# Antibody substitutions against a DUF1883 domain-containing protein

The target is a DUF1883 domain-containing protein from Myxococcota.

Target sequence: MSDSVFKIECGPLSSVVVEMIGSAANVLVVDWNNLQNYRRGGTVRHLGGFYKQSPAVFRPGAGDWYVIVNSTGRTRASVSVRG

Starting antibody Fv, numbered sequentially along each chain: VH: DVQLQESGPSLVKPSQTLSLTCSVTGDSVSSNEWSWIRKFPGNRLEYMGFVLEDGSTGYNPSLKSRISITRDTSKNQYYLDLNSVTTEDTATYYCANEDYDYWGQGTLVTVSA VL: DIVLTQSPATLSVTPGNSVSLSCRASQSVGELLHWYQQKSHESPRLLIKYASQSVSGIPSRFSGSGSGTDFTLSINSVETEDFGMYFCQQIYSPSITFGGGTKLEIK

Structure prediction before any mutation:
Amino acid sequence: MSDSVFKIECGPLSSVVVEMIGSAANVLVVDWNNLQNYRRGGTVRHLGGFYKQSPAVFRPGAGDWYVIVNSTGRTRASVSVRG
Amino acid sequence: DVQLQESGPSLVKPSQTLSLTCSVTGDSVSSNEWSWIRKFPGNRLEYMGFVLEDGSTGYNPSLKSRISITRDTSKNQYYLDLNSVTTEDTATYYCANEDYDYWGQGTLVTVSA
Amino acid sequence: DIVLTQSPATLSVTPGNSVSLSCRASQSVGELLHWYQQKSHESPRLLIKYASQSVSGIPSRFSGSGSGTDFTLSINSVETEDFGMYFCQQIYSPSITFGGGTKLEIK
Repeated sequence: MSDSVFKIECGPLSSVVVEMIGSAANVLVVDWNNLQNYRRGGTVRHLGGFYKQSPAVFRPGAGDWYVIVNSTGRTRASVSVRG
Repeated sequence: DVQLQESGPSLVKPSQTLSLTCSVTGDSVSSNEWSWIRKFPGNRLEYMGFVLEDGSTGYNPSLKSRISITRDTSKNQYYLDLNSVTTEDTATYYCANEDYDYWGQGTLVTVSA
Repeated sequence: DIVLTQSPATLSVTPGNSVSLSCRASQSVGELLHWYQQKSHESPRLLIKYASQSVSGIPSRFSGSGSGTDFTLSINSVETEDFGMYFCQQIYSPSITFGGGTKLEIK
């Protein structure tokens, strides 16, 4: 089980696009506080969930965001911001 | 168990770039967040910045124009570069892991003419 | 930046007595606060994570409490090896900060 964490910066109308190759994965979009809650095993406020298909697309609003990609198999992810 | 070891010069002249290496064993540099922290004379601690699993970074705003944190996953090392140093950058520099339960021994860097 | 104010700056204690060290945050940090010990010529040692969670290898005489803005590190029956500096750290903000420290010294 491995986590990958990506830092992104969004404007108010930005889309976050997560492209995955390989196994299905959990994809969560969180702020800094909830990244820390994820790390400590606490309650996490997030966008996203389990994805079997690529891409996963989110519109979290302006700010700094963190994308957590969690997979039990082989998953290669890339994260981009559009718009 | 994870072990971290700082290395680099102990003396740097003003206006030069301070460059340090953190060598990591027992864990992969690409699998975690890694940090640089420094302690000034007088026991004040300052968080400098971090590098995430994807290689992206976050920096202390007071240092943002001068700091760079990078890594080499093939060597299992991550690095600190601090540009344009002054005597006020004299400190003991530490590397630490994501959970702050593993720290290097620290390396004293003196900035003097 | 979130300012962490530690008090007292110096605390003198006779070994065997118990003490409490205070850390106050300028805004709520929830439970995202850690405590460290640092002795002379040593690296910081994590004592308590997330305000109150124990850390493997740390003696049980160390405990933490609090949330929000007010945090306490308690040392029950201080031993001679406990003298040194104690720092709090918040990780609530990505602009991570430390408190100014409390020196624990022999009375």

All structures and binding outcomes here come from computational prediction, not from measurement.

## The target strand and Trp32

Heavy-chain Asp54→Gly, in CDR-H2, is predicted to be beneficial. The aspartate packs on target Phe6 and hydrogen-bonds to the Lys7 backbone, whereas glycine forms a backbone-to-backbone hydrogen bond with Val5. Heavy-chain Leu52 and Glu53 gain contacts with target Val5 and Ser4, and Ser56 replaces Thr57 as a hydrogen-bond partner of Lys7. Removing the side chain probably lets the loop settle against this strand. The mutant becomes the running best.

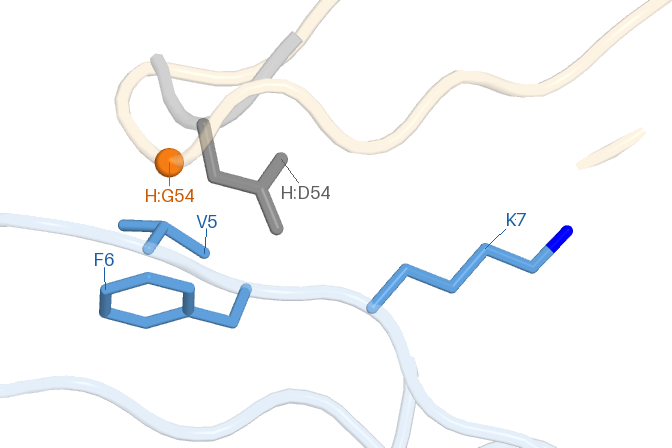
Heavy-chain Asp54→Gly beside target Val5, Phe6 and Lys7, with the old side chain gray, the new one orange and target residues blue. The close-ups each come from a single predicted structure, whose polar contacts are dashed; only those that persist from model to model count as bonds in the text.

With heavy-chain Ser56→Thr, computed binding goes down. Serine packs on target Lys7 and hydrogen-bonds to its backbone, but the mutant cannot be placed reliably on the target. Threonine retains the hydroxyl, so its extra methyl group may be the obstacle. Serine stays.

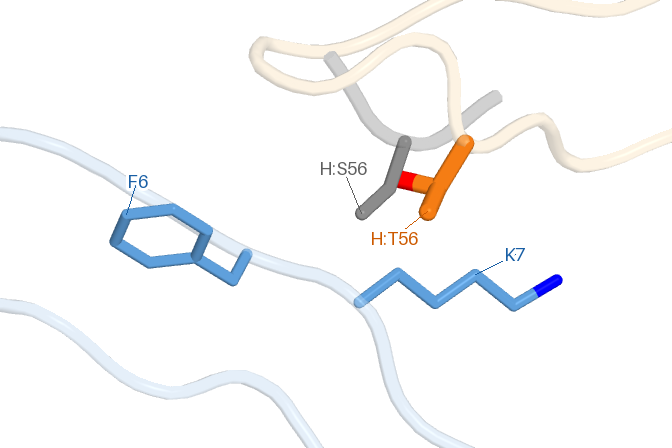
Heavy-chain Ser56→Thr with target Phe6 and Lys7.

Light-chain Ser93→Asp, in CDR-L3, is predicted to be neutral. Both residues only graze target Trp32, and the added charge finds no partner. Heavy-chain Ser56 gains a contact with target Phe6, but the substitution is not kept.

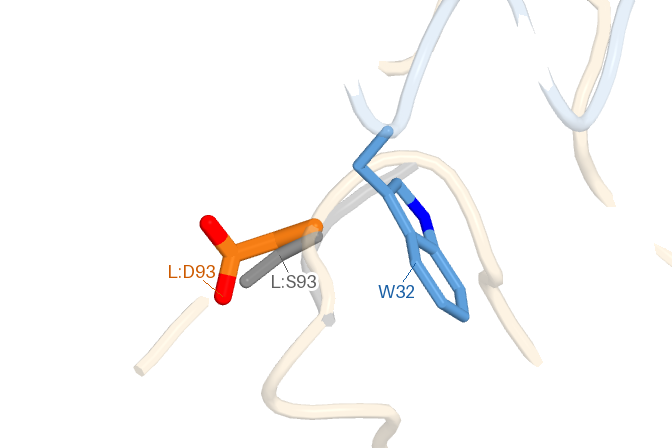
Light-chain Ser93→Asp near target Trp32.

Heavy-chain Gly54→Tyr leaves computed binding about level. Tyrosine gives up the backbone bond to target Val5, but hydrogen-bonds to Ser4 and packs on Ser4 and Phe6. The bond to target Lys7 passes from heavy-chain Ser56 back to Thr57, Glu53 loses contact with target Val5, and light-chain Tyr92 loses a backbone bond to target Asn33. Gains and losses appear to cancel, and glycine remains.

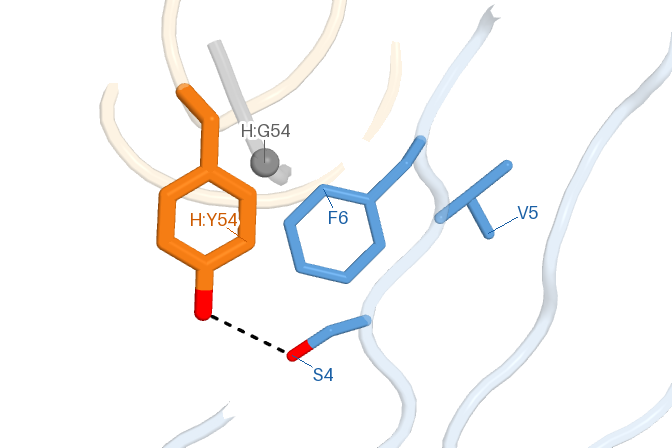
Heavy-chain Gly54→Tyr with target Ser4, Val5 and Phe6.

Light-chain Pro94→Arg is predicted to be deleterious and is dropped. Like proline, arginine packs on target Trp32, and it adds a salt bridge to Asp64 and a hydrogen bond to Tyr66. However, it also brings a positive charge close to target Lys7. That repulsion, or the loss of proline's rigidity in CDR-L3, may outweigh the new bonds.

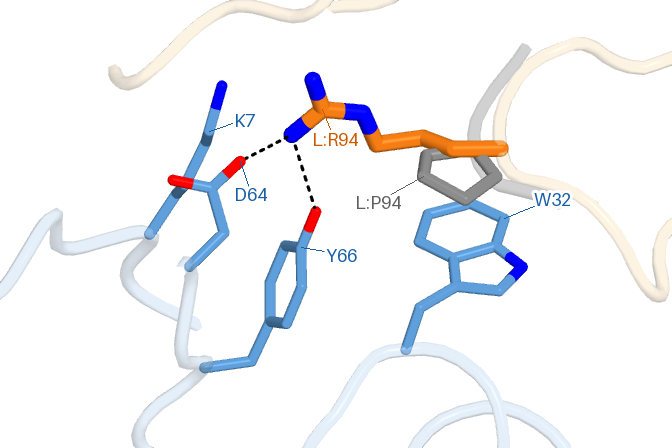
Light-chain Pro94→Arg among target Lys7, Trp32, Asp64 and Tyr66.

## Target Arg39 and the CDR-H2 loop

Computed binding goes up with heavy-chain Glu98→Gln, in CDR-H3. A salt bridge to target Arg39 becomes a hydrogen bond and the packing is preserved, while light-chain Tyr92 loses its backbone bond to target Asn33. Heavy-chain Glu33 also pairs with Arg39, so a neutral amide may relieve an excess of negative charge around this helical residue. This mutant is the new running best.

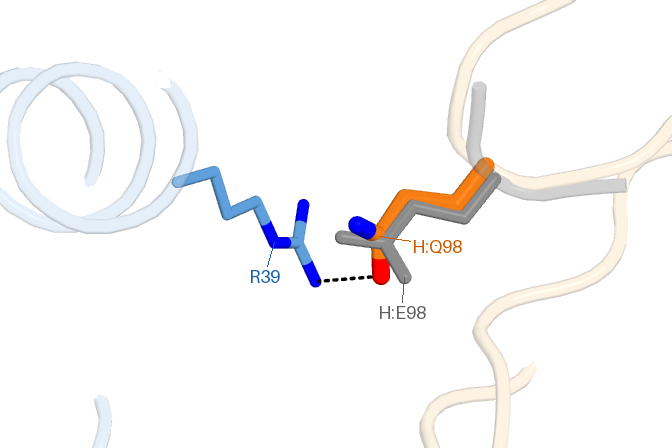
Heavy-chain Glu98→Gln next to target Arg39.

On this background, heavy-chain Ser56→Thr is predicted to be strongly deleterious and is discarded. Serine here lies against target Phe6 and Lys7 and bonds to the Lys7 backbone. Threonine again yields no dependable complex, consistent with too little room for a branched side chain.

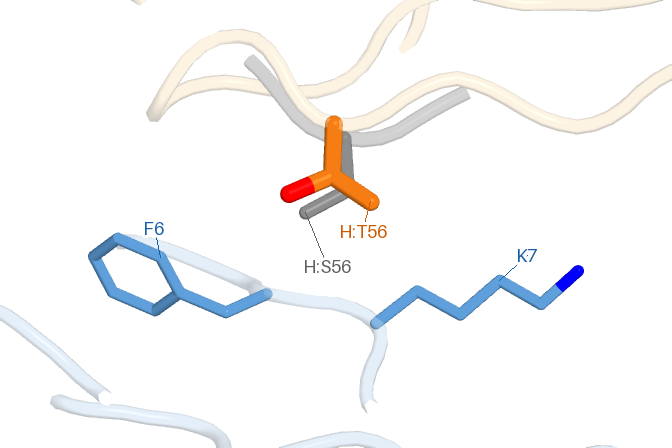
Heavy-chain Ser56→Thr laid onto the earlier design's pose, with target Phe6 and Lys7.

Heavy-chain Glu53→Gln lowers computed binding and is not retained. Glutamate packs on target Ser4 and Val5 and forms a salt bridge with Arg39. Glutamine keeps only the Ser4 contact, and heavy-chain Gln98 also loses its hydrogen bond to Arg39. Unlike the charge at position 98, this one seems to hold the network together.

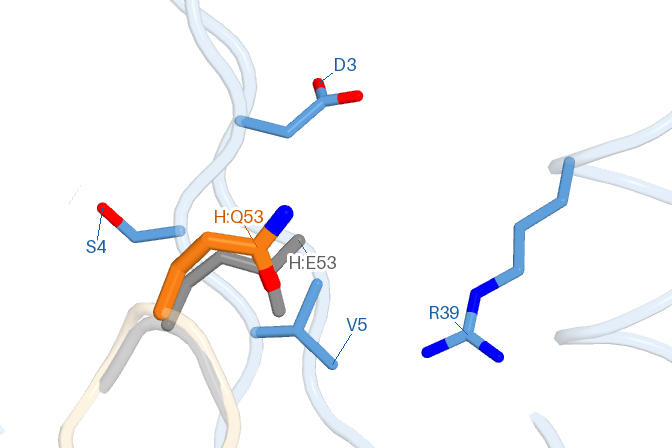
Heavy-chain Glu53→Gln with target Asp3, Ser4, Val5 and Arg39.

When heavy-chain Gly54→Tyr is made alongside Gln98, computed binding goes down sharply. Glycine's backbone bond to target Val5 gives way to an uncertain binding mode. The same substitution is neutral alongside heavy-chain Glu98, so tolerance for the ring appears to depend on context, in a way the contacts do not explain. Glycine is kept.

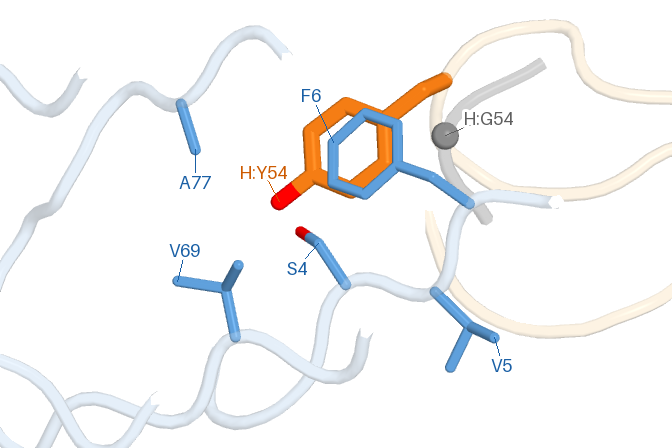
Heavy-chain Gly54→Tyr overlaid on the earlier design's pose, with target Ser4, Val5, Phe6, Val69 and Ala77.

Heavy-chain Leu52→Glu is predicted to be highly deleterious. Leucine nestles against target Val5, Phe6, Lys7 and Tyr66, while the glutamate mutant has no well-defined placement. Burying a carboxylate in this largely nonpolar patch is probably costly, even with a lysine nearby. The running best is unchanged.

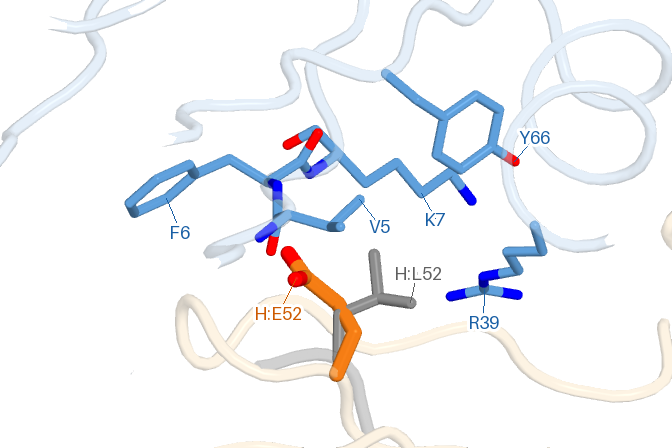
Heavy-chain Leu52→Glu placed on the earlier design's pose, with target Val5, Phe6, Lys7, Arg39 and Tyr66.

Computed binding falls steeply with heavy-chain Glu53→Tyr, which is set aside. Tyrosine cannot reproduce glutamate's salt bridge to target Arg39, and its ring may crowd Ser4 and Val5. The modelled complex is too uncertain to show its contacts.

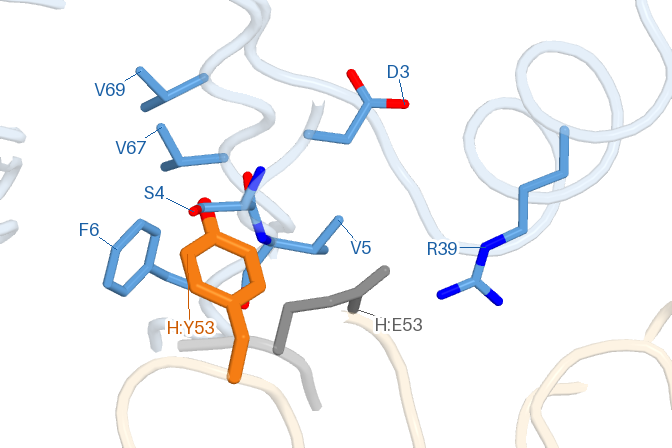
Heavy-chain Glu53→Tyr laid onto the earlier design's pose, with target residues including Ser4, Val5 and Arg39.

## The light-chain loops and CDR-H2

Light-chain Ser93→Leu is predicted to be strongly deleterious and is not adopted. The mutant has no reliable binding mode, a result that serine's faint contact with target Trp32 does not explain. Since aspartate is tolerated on an earlier background, the loop may prefer a small polar residue here.

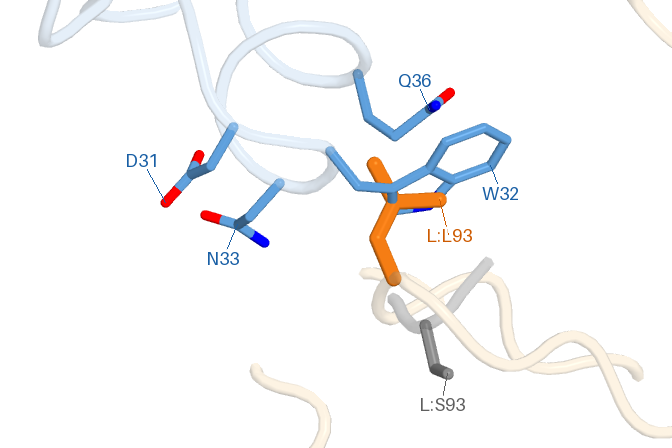
Light-chain Ser93→Leu overlaid on the earlier design's pose, with target Asp31, Trp32, Asn33 and Gln36.

With heavy-chain Leu52→Phe, computed binding goes down. The ring keeps leucine's contacts with target Val5, Lys7 and Tyr66 but exchanges Phe6 for Leu35. Heavy-chain Gly54 loses its backbone bond to Val5, and Glu53 loses its Val5 packing and Arg39 salt bridge. New hydrogen bonds from heavy-chain Glu53 and Thr57 to the target backbone apparently do not compensate. The larger side chain probably displaces the loop, and leucine stays.

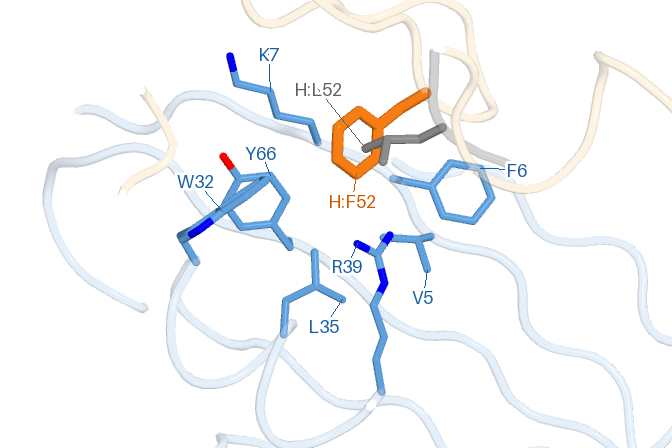
Heavy-chain Leu52→Phe with target residues including Val5, Phe6, Lys7, Leu35 and Tyr66.

Light-chain Glu31→Asp, in CDR-L1, is predicted to be beneficial and joins the running best. Both acids form a salt bridge with target Arg40, and light-chain Leu32 stops packing on that arginine. The contacts do not account for the gain, although the shorter side chain may give up less freedom in forming the same ion pair.

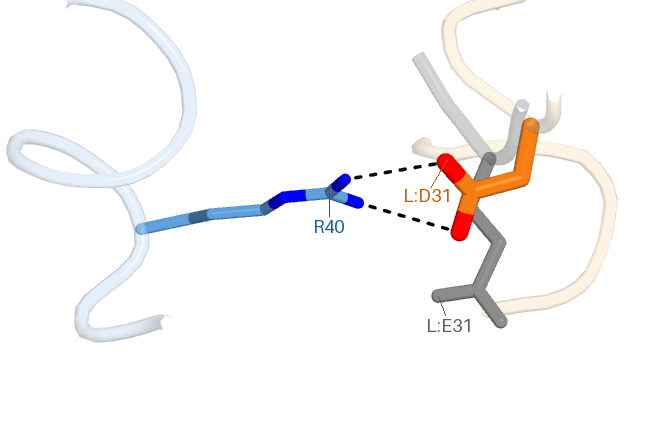
Light-chain Glu31→Asp beside target Arg40.

Heavy-chain Ser56→Leu sends computed binding far down and is rejected. Leucine lacks the hydroxyl for a bond to the target Lys7 backbone and adds bulk where serine meets Phe6 and Lys7. As with threonine, no trustworthy complex emerges, suggesting a tight size limit.

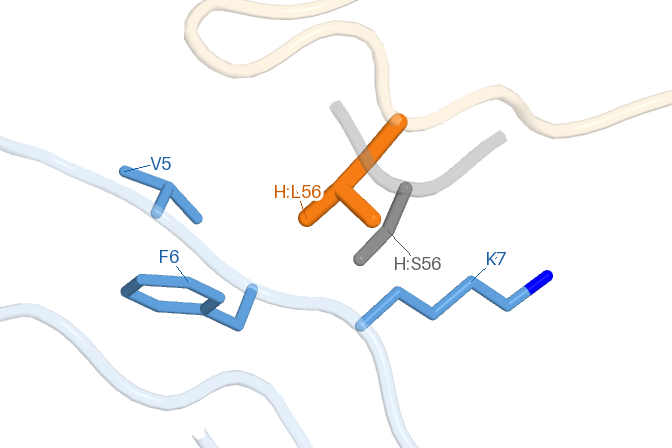
Heavy-chain Ser56→Leu with target Val5, Phe6 and Lys7.

Light-chain Ser93→Val is predicted to be highly deleterious and is not carried forward. Where serine brushes target Trp32, valine makes no consistent contact. The antibody shifts on the target, and light-chain Ile96 loses its packing on Trp32. Together with the leucine mutant, this suggests that a branched hydrophobic residue disturbs CDR-L3 indirectly.

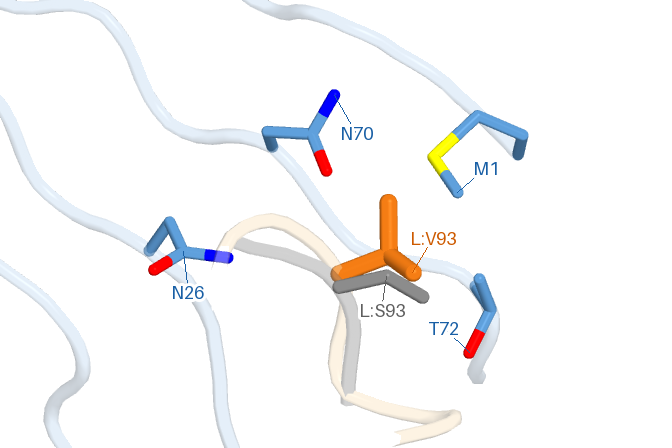
Light-chain Ser93→Val with the old binder laid onto the new pose, showing target Met1, Asn26, Asn70 and Thr72.

For heavy-chain Glu53→His, computed binding goes down by a wide margin, so glutamate stays. Histidine touches only target Ser4, giving up the Val5 contact and the Arg39 salt bridge, and heavy-chain Gln98 again loses its bond to Arg39. Glutamine, tyrosine and histidine all lack the negative charge that this site appears to need.

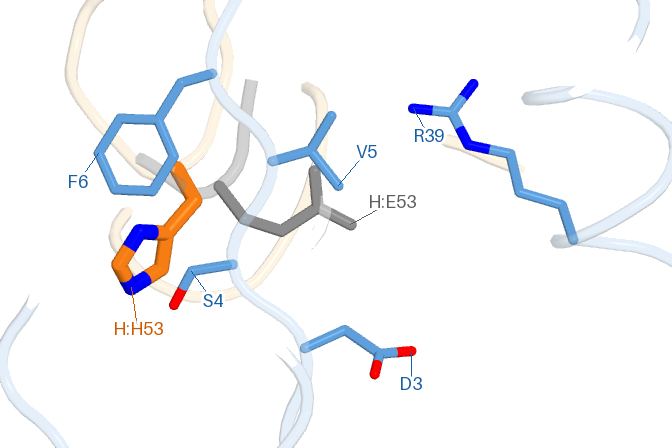
Heavy-chain Glu53→His with target Asp3, Ser4, Val5, Phe6 and Arg39.

## The complete interface

The best design combines heavy-chain Asp54→Gly and Glu98→Gln with light-chain Glu31→Asp. Its computed binding is far above that of the starting antibody, and its interface is modelled with confidence.

Final sequence: VH: DVQLQESGPSLVKPSQTLSLTCSVTGDSVSSNEWSWIRKFPGNRLEYMGFVLEGGSTGYNPSLKSRISITRDTSKNQYYLDLNSVTTEDTATYYCANQDYDYWGQGTLVTVSA VL: DIVLTQSPATLSVTPGNSVSLSCRASQSVGDLLHWYQQKSHESPRLLIKYASQSVSGIPSRFSGSGSGTDFTLSINSVETEDFGMYFCQQIYSPSITFGGGTKLEIK

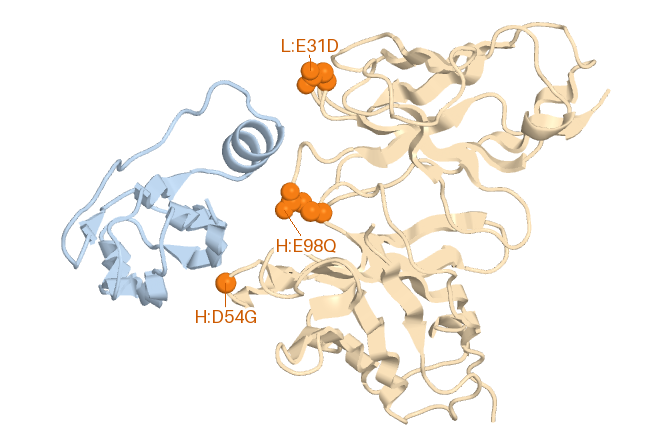
The final complex, with the target pale blue, the antibody pale orange and side chains that differ from the start as orange spheres.

Along the target strand from Ser4 to Lys7, the predictions favor a close-fitting heavy-chain CDR-H2. Leu52 supplies a medium-sized hydrophobic side chain that also reaches target Tyr66, while Gly54 and Ser56 bond to the strand's backbone. Charge or an aromatic ring at position 52 and larger side chains at 56 are disfavored, and tyrosine at 54 is at best neutral.

At target Arg39, the predictions favor acids at heavy-chain positions 33 and 53 with a neutral amide at 98. At Arg40, they favor the short acid of light-chain Asp31, with Tyr50 packed alongside.

Target Trp32 is covered by heavy-chain Phe50 and light-chain Pro94 and Ile96. Light-chain Ile91 bonds to it through the backbone and packs on target Gln36, while Tyr92 rests on Asn33. In this region the predictions favor keeping a small polar residue at light-chain position 93, and avoiding both branched hydrophobic side chains there and a positive charge at 94, near target Lys7.